Side-chain edits in an antibody Fv against an HPr domain-containing protein

The target is an HPr domain-containing protein from Eubacteriales, with the sequence MQSFKFIVKDPVGFHARPVSKLVQEALAFQSNITLKFFDTSVNLKSIFSVLALAVPTNSQIEIIVDGIDEASAIDHLKKILESL

The starting Fv, whose heavy (H:) and light (L:) residues are numbered sequentially along each chain, with target residues left unprefixed, is VH: QVQLVESGGGLVQPGGSLRLSCAASGFTVSSSVVSWVRQAPGKGLEWVSAILPYDDDTYYADSVKGRFTISRDNSKNTLYLQMNSLRAEDTAVYYCARLSISRRTNEREVVWGQGTLVTVSS VL: QSALTQPASVSGSPGQSITISCTGTSSDILRLDDVSWYQQHPGKAPKLMIYGVSNRQSGVSNRFSGSKSGNTASLTISGLQAGDEADYYCSSEDVGLHQMVFGTGTKVEIK

Modelled complex:
């Protein structure tokens, strides 16, 4: 199990366009991938659940990855989030 | 109090068109995941369409793609379903629904309207 | 074109337990461990009972429990009561298509 924290910088927040790309990239991995915001956790592979969370701009999230490809997934997702 | 009220159902001939409305109160449609779900008489639930917050990204069931369009009017806080090229199998009660996650309780919440009946018949 | 298959009906006596199964036709439909269960009484809109496989909505009796194993989710109702007589639907997201899918529905009868 590995994790990293990230601050959402997009002025609109964690909205459908960047989330859709992130979800699509996450689907390529076998690991369980969790997005955590405060005390709430959702599956990062579910676009409907991530958007229902409604993460605003300037919010800290945590991405938690657990599985056989967790190291590759962490590296890739970190790069995707930083490019958004 | 979160509430959804559907309207615009009725009798229409095959090949016809109808627009359903879903008036929302207690939340903002533009910042929520909102969807249409239908239920044919005596049958199960079928997800029809959803519109996502802010970007107006839309998703459809295969059975309605190209014929139905989901949209919203932010000034009226109202969700719409434009139904074109209607068929007998589109006969159903149409519900609108809101999916959210409460930050207060961390619970998934789904609020449904009471439904509006669409009948497609000669 | 993912599907969630449920038995058409399940019956039990007052005070007994029953289990409703929900089986996916592909690996994409139940992949996320994110299964919801809805209760629907005649003429009413559905009500969310269980989400995330096993989490009960506030106000839902602990007689309702959810589980998942492999490609099958289950709803168990213990201590059956007359008010439990309704239709029950599972639901999950098909992640490949970004579509929500409902199960075929199960009528619960108290006998």
């Amino acid at each position: 199990m590995q994790s990293f924290k990230f601050i959402v910088k997009d002025p609109v927040g964690f909205h459908a366009r960047p989330v859709s790309k992130l979800v699509q990239e996450a689907l390529a991995f076998q690991s369980n991938i969790t997005l955590k915001f405060f005390d709430t956790s959702v599956n990062l592979k579910s676009i409907f659940s991530v958007l229902a969370l409604a993460v605003p701009t300037n919010s800290q999230i945590e991405i938690i990855v657990d599985g056989i490809d967790e190291a590759s997934a962490i590296d890739h997702l970190k790069k995707i989030l930083e490019s958004l | 109090q979160v509430q959804l009220v559907e309207s615009g159902g009725g009798l229409v001939q095959p090949g016809g068109s109808l627009r359903l409305s879903c008036a929302a109160s207690g939340f903002t449609v533009s910042s929520s995941v909102v969807s249409w779900v239908r239920q044919a008489p005596g049958k199960g639930l079928e997800w029809v369409s959803a519109i996502l917050p802010y970007d107006d990204d839309t998703y459809y069931a295969d059975s309605v793609k190209g014929r139905f369009t989901i949209s919203r009017d932010n000034s009226k806080n109202t969700l719409y379903l434009q139904m074109n090229s209607l068929r007998a199998e589109d006969t159903a009660v149409y519900y609108c629904a809101r999916l959210s996650i409460s930050r207060r309780t961390n619970e998934r919440e789904v609020v449904w309207g009471q439904g509006t009946l669409v009948t497609v018949s000669s | 074109q993912s599907a969630l298959t449920q038995p058409a009906s399940v019956s039990g006596s007052p005070g007994q337990s029953i289990t409703i199964s929900c089986t996916g036709t592909s690996s994409d439909i139940l992949r996320l461990d994110d299964v919801s269960w809805y209760q629907q009484h005649p003429g009413k809109a559905p009500k969310l009972m269980i989400y995330g496989v096993s989490n009960r909505q506030s106000g839902v009796s602990n007689r309702f429990s959810g589980s998942k194993s492999g490609n099958t989710a289950s709803l168990t109702i213990s201590g059956l009561q007359a008010g439990d007589e309704a239709d029950y639907y599972c639901s999950s997201e098909d992640v490949g298509l970004h579509q929500m899918v409902f199960g075929t529905g199960t009528k619960v009868e108290i006998k």

None of these binders has been made or assayed; all structures and binding effects are computed predictions.

The first mutant combines H:Arg108→Tyr and L:Leu32→His. The arginine hydrogen-bonds to Ser49, and the leucine rests against Lys45 and Ser46. In terms of binding, the pair presumably leaves the binder on par with the starting design, which remains the template. H:Tyr108 keeps the Ser49 bond and reaches Val42, while L:His32 touches Asn43 and Lys45. L:Asp34 loses its bond to Ser49, so gains and losses may cancel.

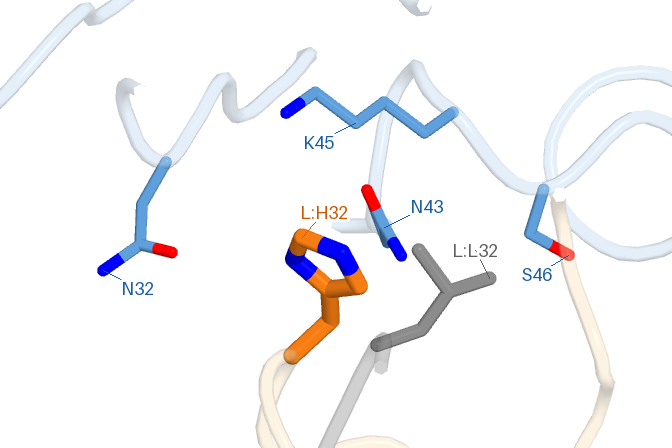
L:Leu32→His beside Asn43, Lys45 and Ser46, with the old side chain gray, the new one orange and target residues blue. The close-ups each come from a single predicted structure, whose polar contacts are dashed; the text follows the consensus of the predictions, so the two can differ.

L:Leu32→Ser alone shortens the same side chain next to Lys45 and Ser46. Predicted binding stays where it was, and the template is unchanged. The serine touches only Asn43, suggesting that the leucine's contacts contribute little.

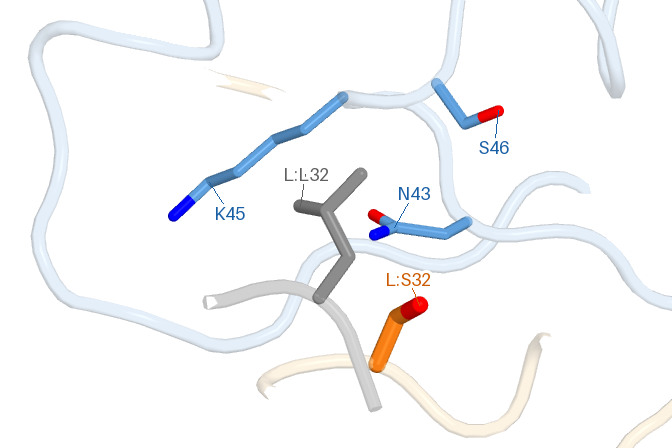
L:Leu32→Ser with Asn43, Lys45 and Ser46.

L:Met100→Leu replaces a residue lying against Phe48. This mutant matches the template in modelled binding and is not retained. Leucine also contacts Phe48, so either nonpolar side chain appears to serve.

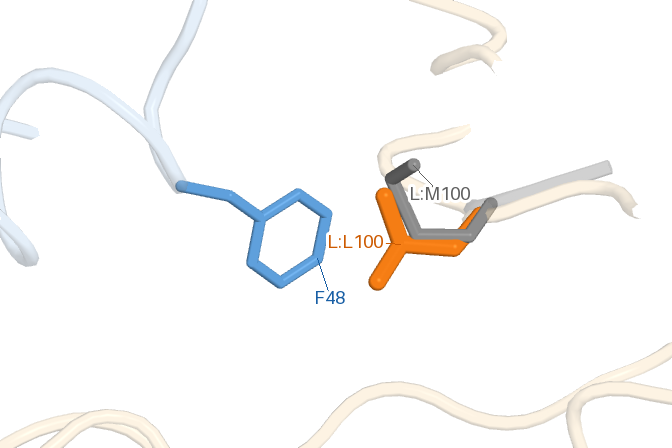
L:Met100→Leu with Phe48.

H:Ile101→Leu alters a CDR-H3 residue in contact with Ala52 and Leu53. Binding is expected to decrease, and isoleucine stays. The leucine touches Phe37, Thr40 and Leu53 and forms a backbone-to-backbone hydrogen bond with Ala52. These contacts do not explain the drop, although isoleucine's β-branched shape may suit the loop better.

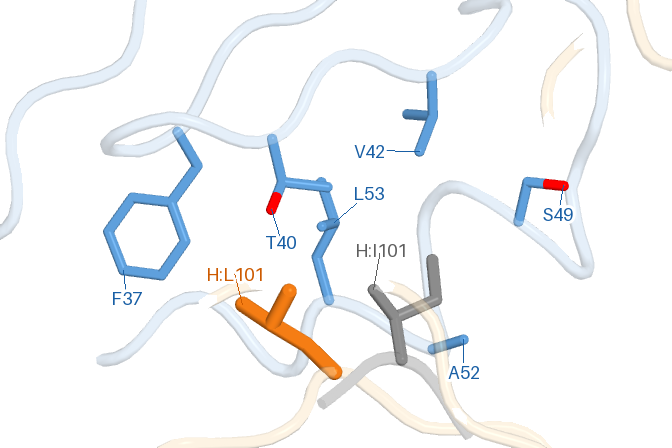
H:Ile101→Leu among Phe37, Thr40, Ala52 and Leu53.

L:Glu93→Lys reverses the charge of a CDR-L3 residue that hydrogen-bonds to Ser46 and contacts Phe48. The edit presumably makes the binder far inferior to the template and is discarded. No reliable bound structure emerges. Lysine cannot accept hydrogen bonds as glutamate does, and nearby Lys45 may repel it.

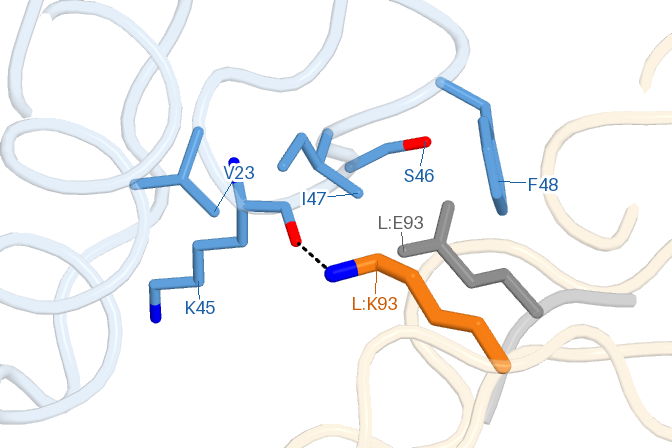
L:Glu93→Lys near Lys45, Ser46, Ile47 and Phe48.

The next mutant pairs H:Asn106→Asp, at a residue hydrogen-bonded to Thr40, with L:Leu32→Phe, beside Lys45 and Ser46. Predicted binding is about the same, and neither edit is kept. The aspartate preserves the Thr40 bond but sits near the like charge of Asp39, and the phenylalanine touches Asn43 and Lys45. Any repulsion is apparently mild or offset elsewhere.

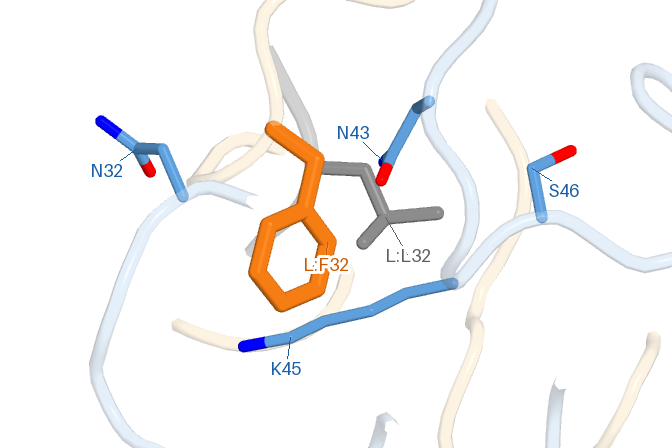
L:Leu32→Phe with Asn43, Lys45 and Ser46.

L:Glu93→Phe puts an aromatic ring in place of the glutamate that meets Ser46 and Phe48. The mutant underperforms the template in modelled binding and is set aside. The ring lies against Ile47 and Phe48, but the Ser46 bond is gone, as is the bond from H:Asp55 to His15. Together with the lysine result, this suggests that the site needs a hydrogen-bond acceptor more than added nonpolar surface.

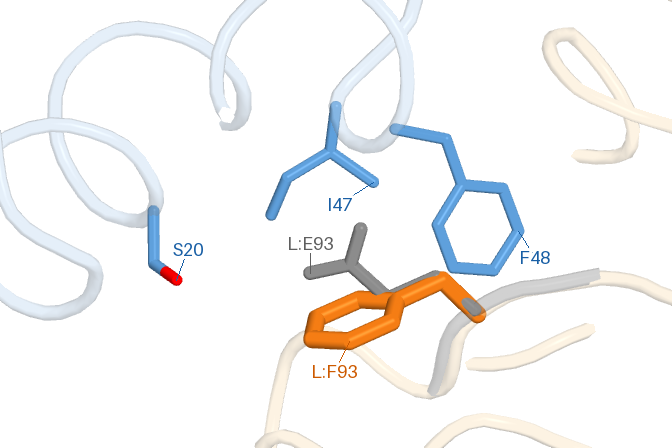
L:Glu93→Phe with Ile47 and Phe48, the old binder overlaid on the new pose.

H:Ala50→Phe and H:Asn106→Lys together change residues that contact Phe48 and hydrogen-bond to Thr40, respectively. Binding is expected to stay level, so the template stands. The phenylalanine still meets Phe48, while the lysine gives up the Thr40 bond and rests against Asp39. Neither extra bulk nor an opposite charge brings an evident benefit, though the two could mask each other.

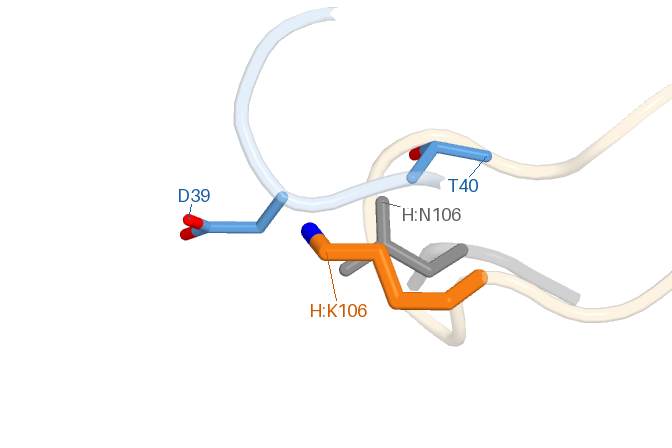
H:Asn106→Lys with Asp39 and Thr40.

L:His98→Glu replaces a CDR-L3 residue that touches Ile47. The edit presumably makes the binder superior, and this mutant becomes the template. Glutamate keeps the Ile47 contact and adds a hydrogen bond to Ser20, a likely source of the gain, since a carboxylate pairs well with a hydroxyl. Other contacts shift too: H:Tyr54 bonds to the Val55 backbone, L:Arg31 reaches Leu27, and L:Leu32 leaves Lys45.

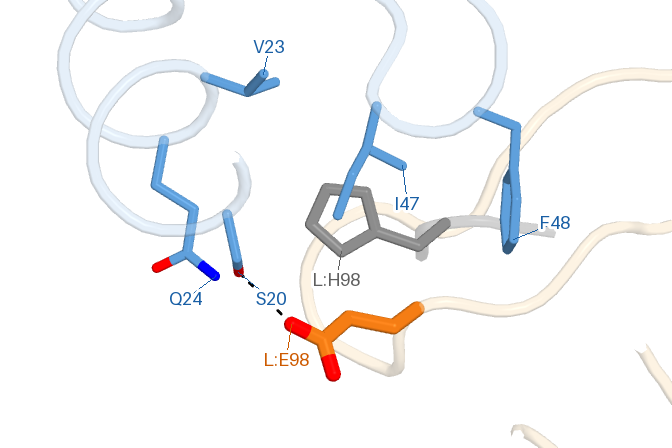
L:His98→Glu with Ser20 and Ile47.

L:Leu32→His is now made alone, in a template where the leucine has no persistent target contact. Predicted binding gets better, and the edit is carried forward. The histidine lies against Lys45 and forms a backbone hydrogen bond with Asn43, contacts that L:Asp33 gives up. H:Leu52, H:Pro53 and H:Ile101 also gain contacts with Ala16, Leu51 and Ala52, respectively, so the whole Fv may seat better. The earlier neutral result with histidine came with H:Arg108→Tyr and without L:Glu98, which suggests that the benefit depends on context.

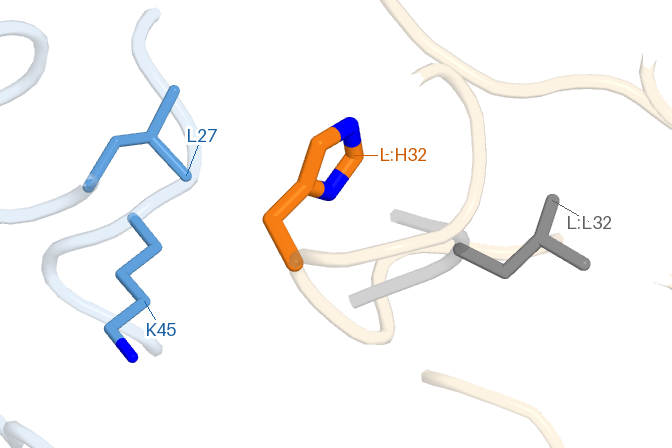
L:Leu32→His with Leu27 and Lys45, the old binder overlaid on the new pose.

L:Arg31→Glu changes a residue that rests on Leu27 and hydrogen-bonds to its backbone. This mutant falls below the template in modelled binding, and arginine stays. The glutamate makes no lasting contact, probably because it is shorter and cannot donate a hydrogen bond to a backbone carbonyl.

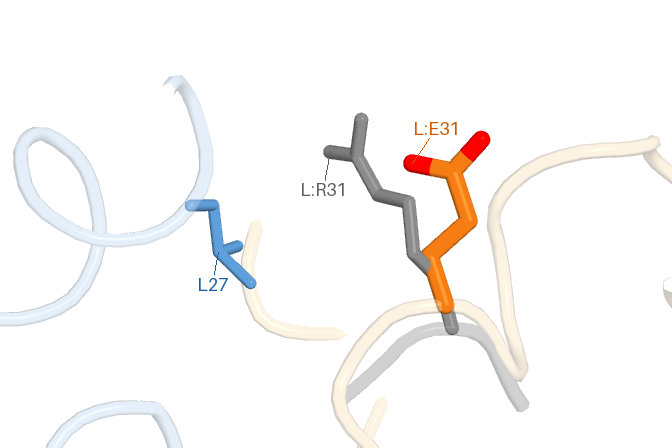
L:Arg31→Glu with Leu27.

L:Asp33→Ser edits a CDR-L1 residue that only grazes Asn43. Binding is expected to decrease sharply, and the edit is dropped. Serine grazes Asn43 too, so direct contacts do not account for the result. H:Pro53 loses Leu51 and H:Tyr54 loses Gly13, which hints that the aspartate supports a loop shape that positions the whole Fv.

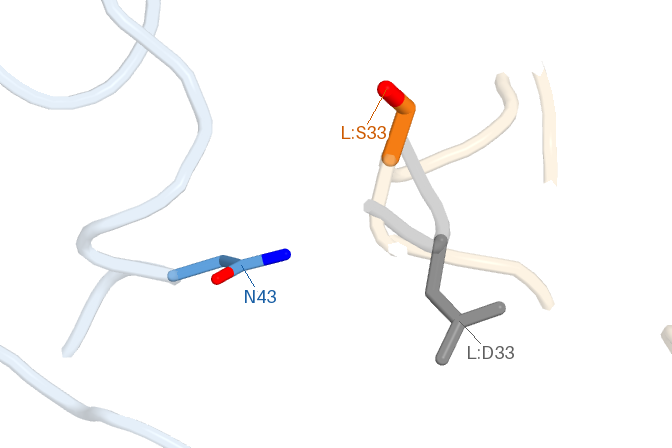
L:Asp33→Ser with Asn43.

H:Tyr54→Val is next combined with L:Asp33→Ser. The tyrosine contacts Gly13, Ala54 and Val55 and hydrogen-bonds to the Ala54 backbone, while the aspartate lightly brushes Asn43. The pair presumably makes the binder far inferior, and the template holds. The valine touches only Val12 and His15, and the serine remains marginal at Asn43. Because the serine edit alone causes a large predicted loss, the valine's own effect is unclear.

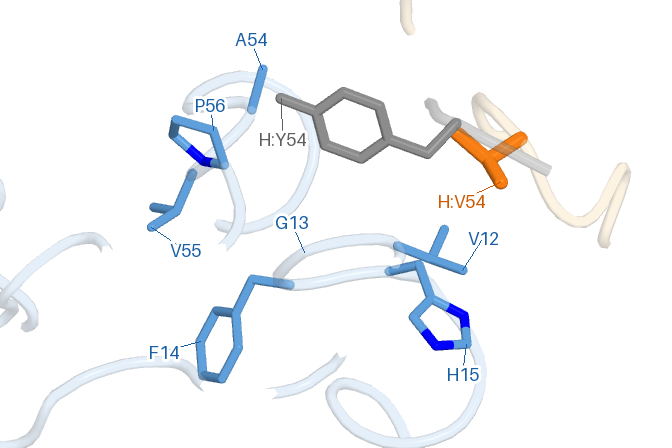
H:Tyr54→Val among Val12, Gly13, His15, Ala54 and Val55.

Another mutant combines H:Tyr54→Phe with H:Asn106→Ser. The tyrosine meets Gly13, Ala54 and Val55, and the asparagine touches Thr40 and hydrogen-bonds to the Ser41 backbone. Predicted binding improves, and both edits enter the template. The phenylalanine loses the bond to Ala54 but contacts both the Val12–His15 and Ala54–Pro56 loops, while the serine keeps the Ser41 bond. A ring without a hydroxyl may settle more fully between these largely nonpolar loops, but neither edit is tested alone.

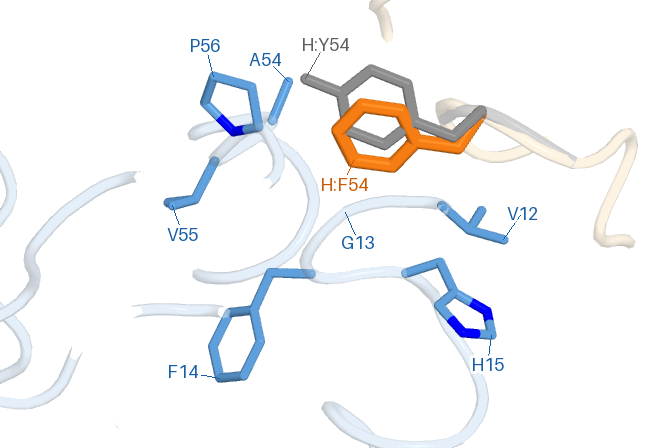
H:Tyr54→Phe between the Val12–His15 and Ala54–Pro56 loops.

H:Ile101→Leu is then paired with L:Asp33→Thr. The isoleucine now contacts Thr40, Val42, Ser49, Ala52 and Leu53, and the aspartate makes a backbone hydrogen bond with Asn43. This mutant falls far short of the template in modelled binding and is not kept. The leucine retains only Thr40 and Ala52, the threonine just skims Asn43 and Lys45, and L:Asp34 loses its bond to Ser46. Both edits may contribute, as each position has already proved sensitive alone.

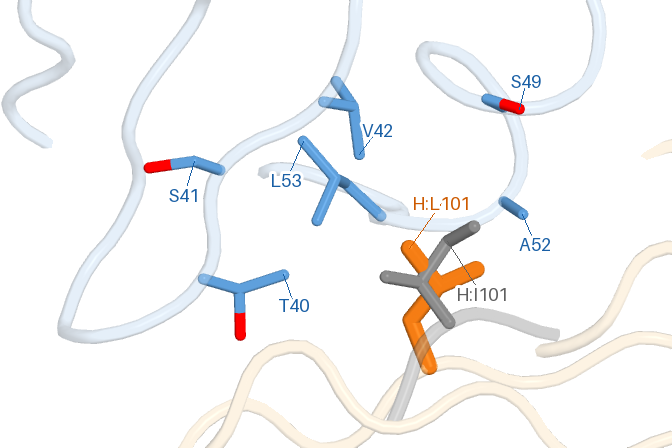
H:Ile101→Leu among Thr40, Val42, Ser49, Ala52 and Leu53.

H:Pro53→Glu replaces a CDR-H2 residue lying against Leu51 and Ala54. Binding is expected to decrease, and proline stays. The glutamate finds no stable partner, H:Phe54 loses Gly13 and Phe14, and H:Val33 loses Leu51. A charged, flexible residue probably suits this nonpolar patch poorly and holds the neighboring ring less firmly.

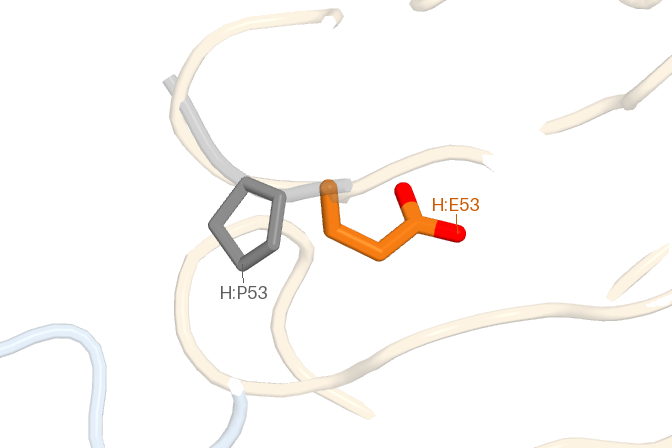
H:Pro53→Glu, with the old binder overlaid on the new pose and no target residue close enough to draw.

The best design carries L:His98→Glu, L:Leu32→His, H:Tyr54→Phe and H:Asn106→Ser. It is predicted to bind far better than the starting Fv, with a confidently modelled interface. Its sequence is VH: QVQLVESGGGLVQPGGSLRLSCAASGFTVSSSVVSWVRQAPGKGLEWVSAILPFDDDTYYADSVKGRFTISRDNSKNTLYLQMNSLRAEDTAVYYCARLSISRRTSEREVVWGQGTLVTVSS VL: QSALTQPASVSGSPGQSITISCTGTSSDILRHDDVSWYQQHPGKAPKLMIYGVSNRQSGVSNRFSGSKSGNTASLTISGLQAGDEADYYCSSEDVGLEQMVFGTGTKVEIK

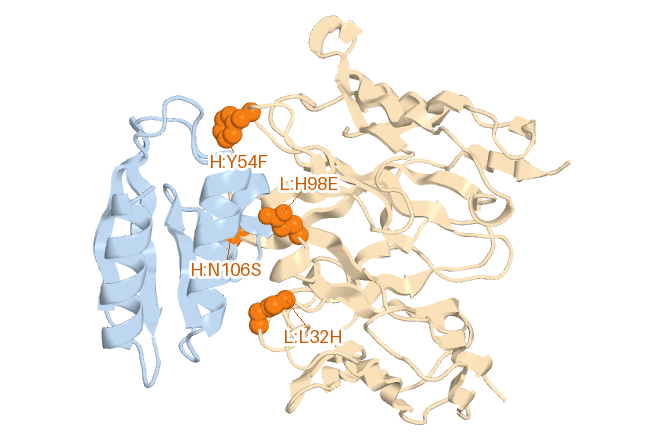
The final complex, with the target pale blue, the binder pale orange and side chains that differ from the start as orange spheres.

The predictions favor nonpolar side chains over the target's Phe48, Leu51, Ala52 and Leu53, supplied by H:Val33, H:Leu52, H:Pro53, H:Tyr59, H:Leu99, H:Ile101 and L:Met100. Isoleucine is preferred at H:101, whereas leucine serves equally well at L:100. The best design also places an aromatic ring at H:54 between the Val12–His15 and Ala54–Pro56 loops, and a small polar residue at H:106 against the Ser41 backbone.

On the light chain, the predictions favor glutamates at L:93 and L:98 to accept hydrogen bonds from Ser46 and Ser20, arginine at L:31 to reach the Leu27 backbone and, with L:Glu98 present, histidine at L:32 beside Lys45. They also favor keeping L:Asp33 despite its sparse contacts. They argue against lysine or phenylalanine at L:93, glutamate at L:31 or H:53, leucine at H:101, and serine or possibly threonine at L:33.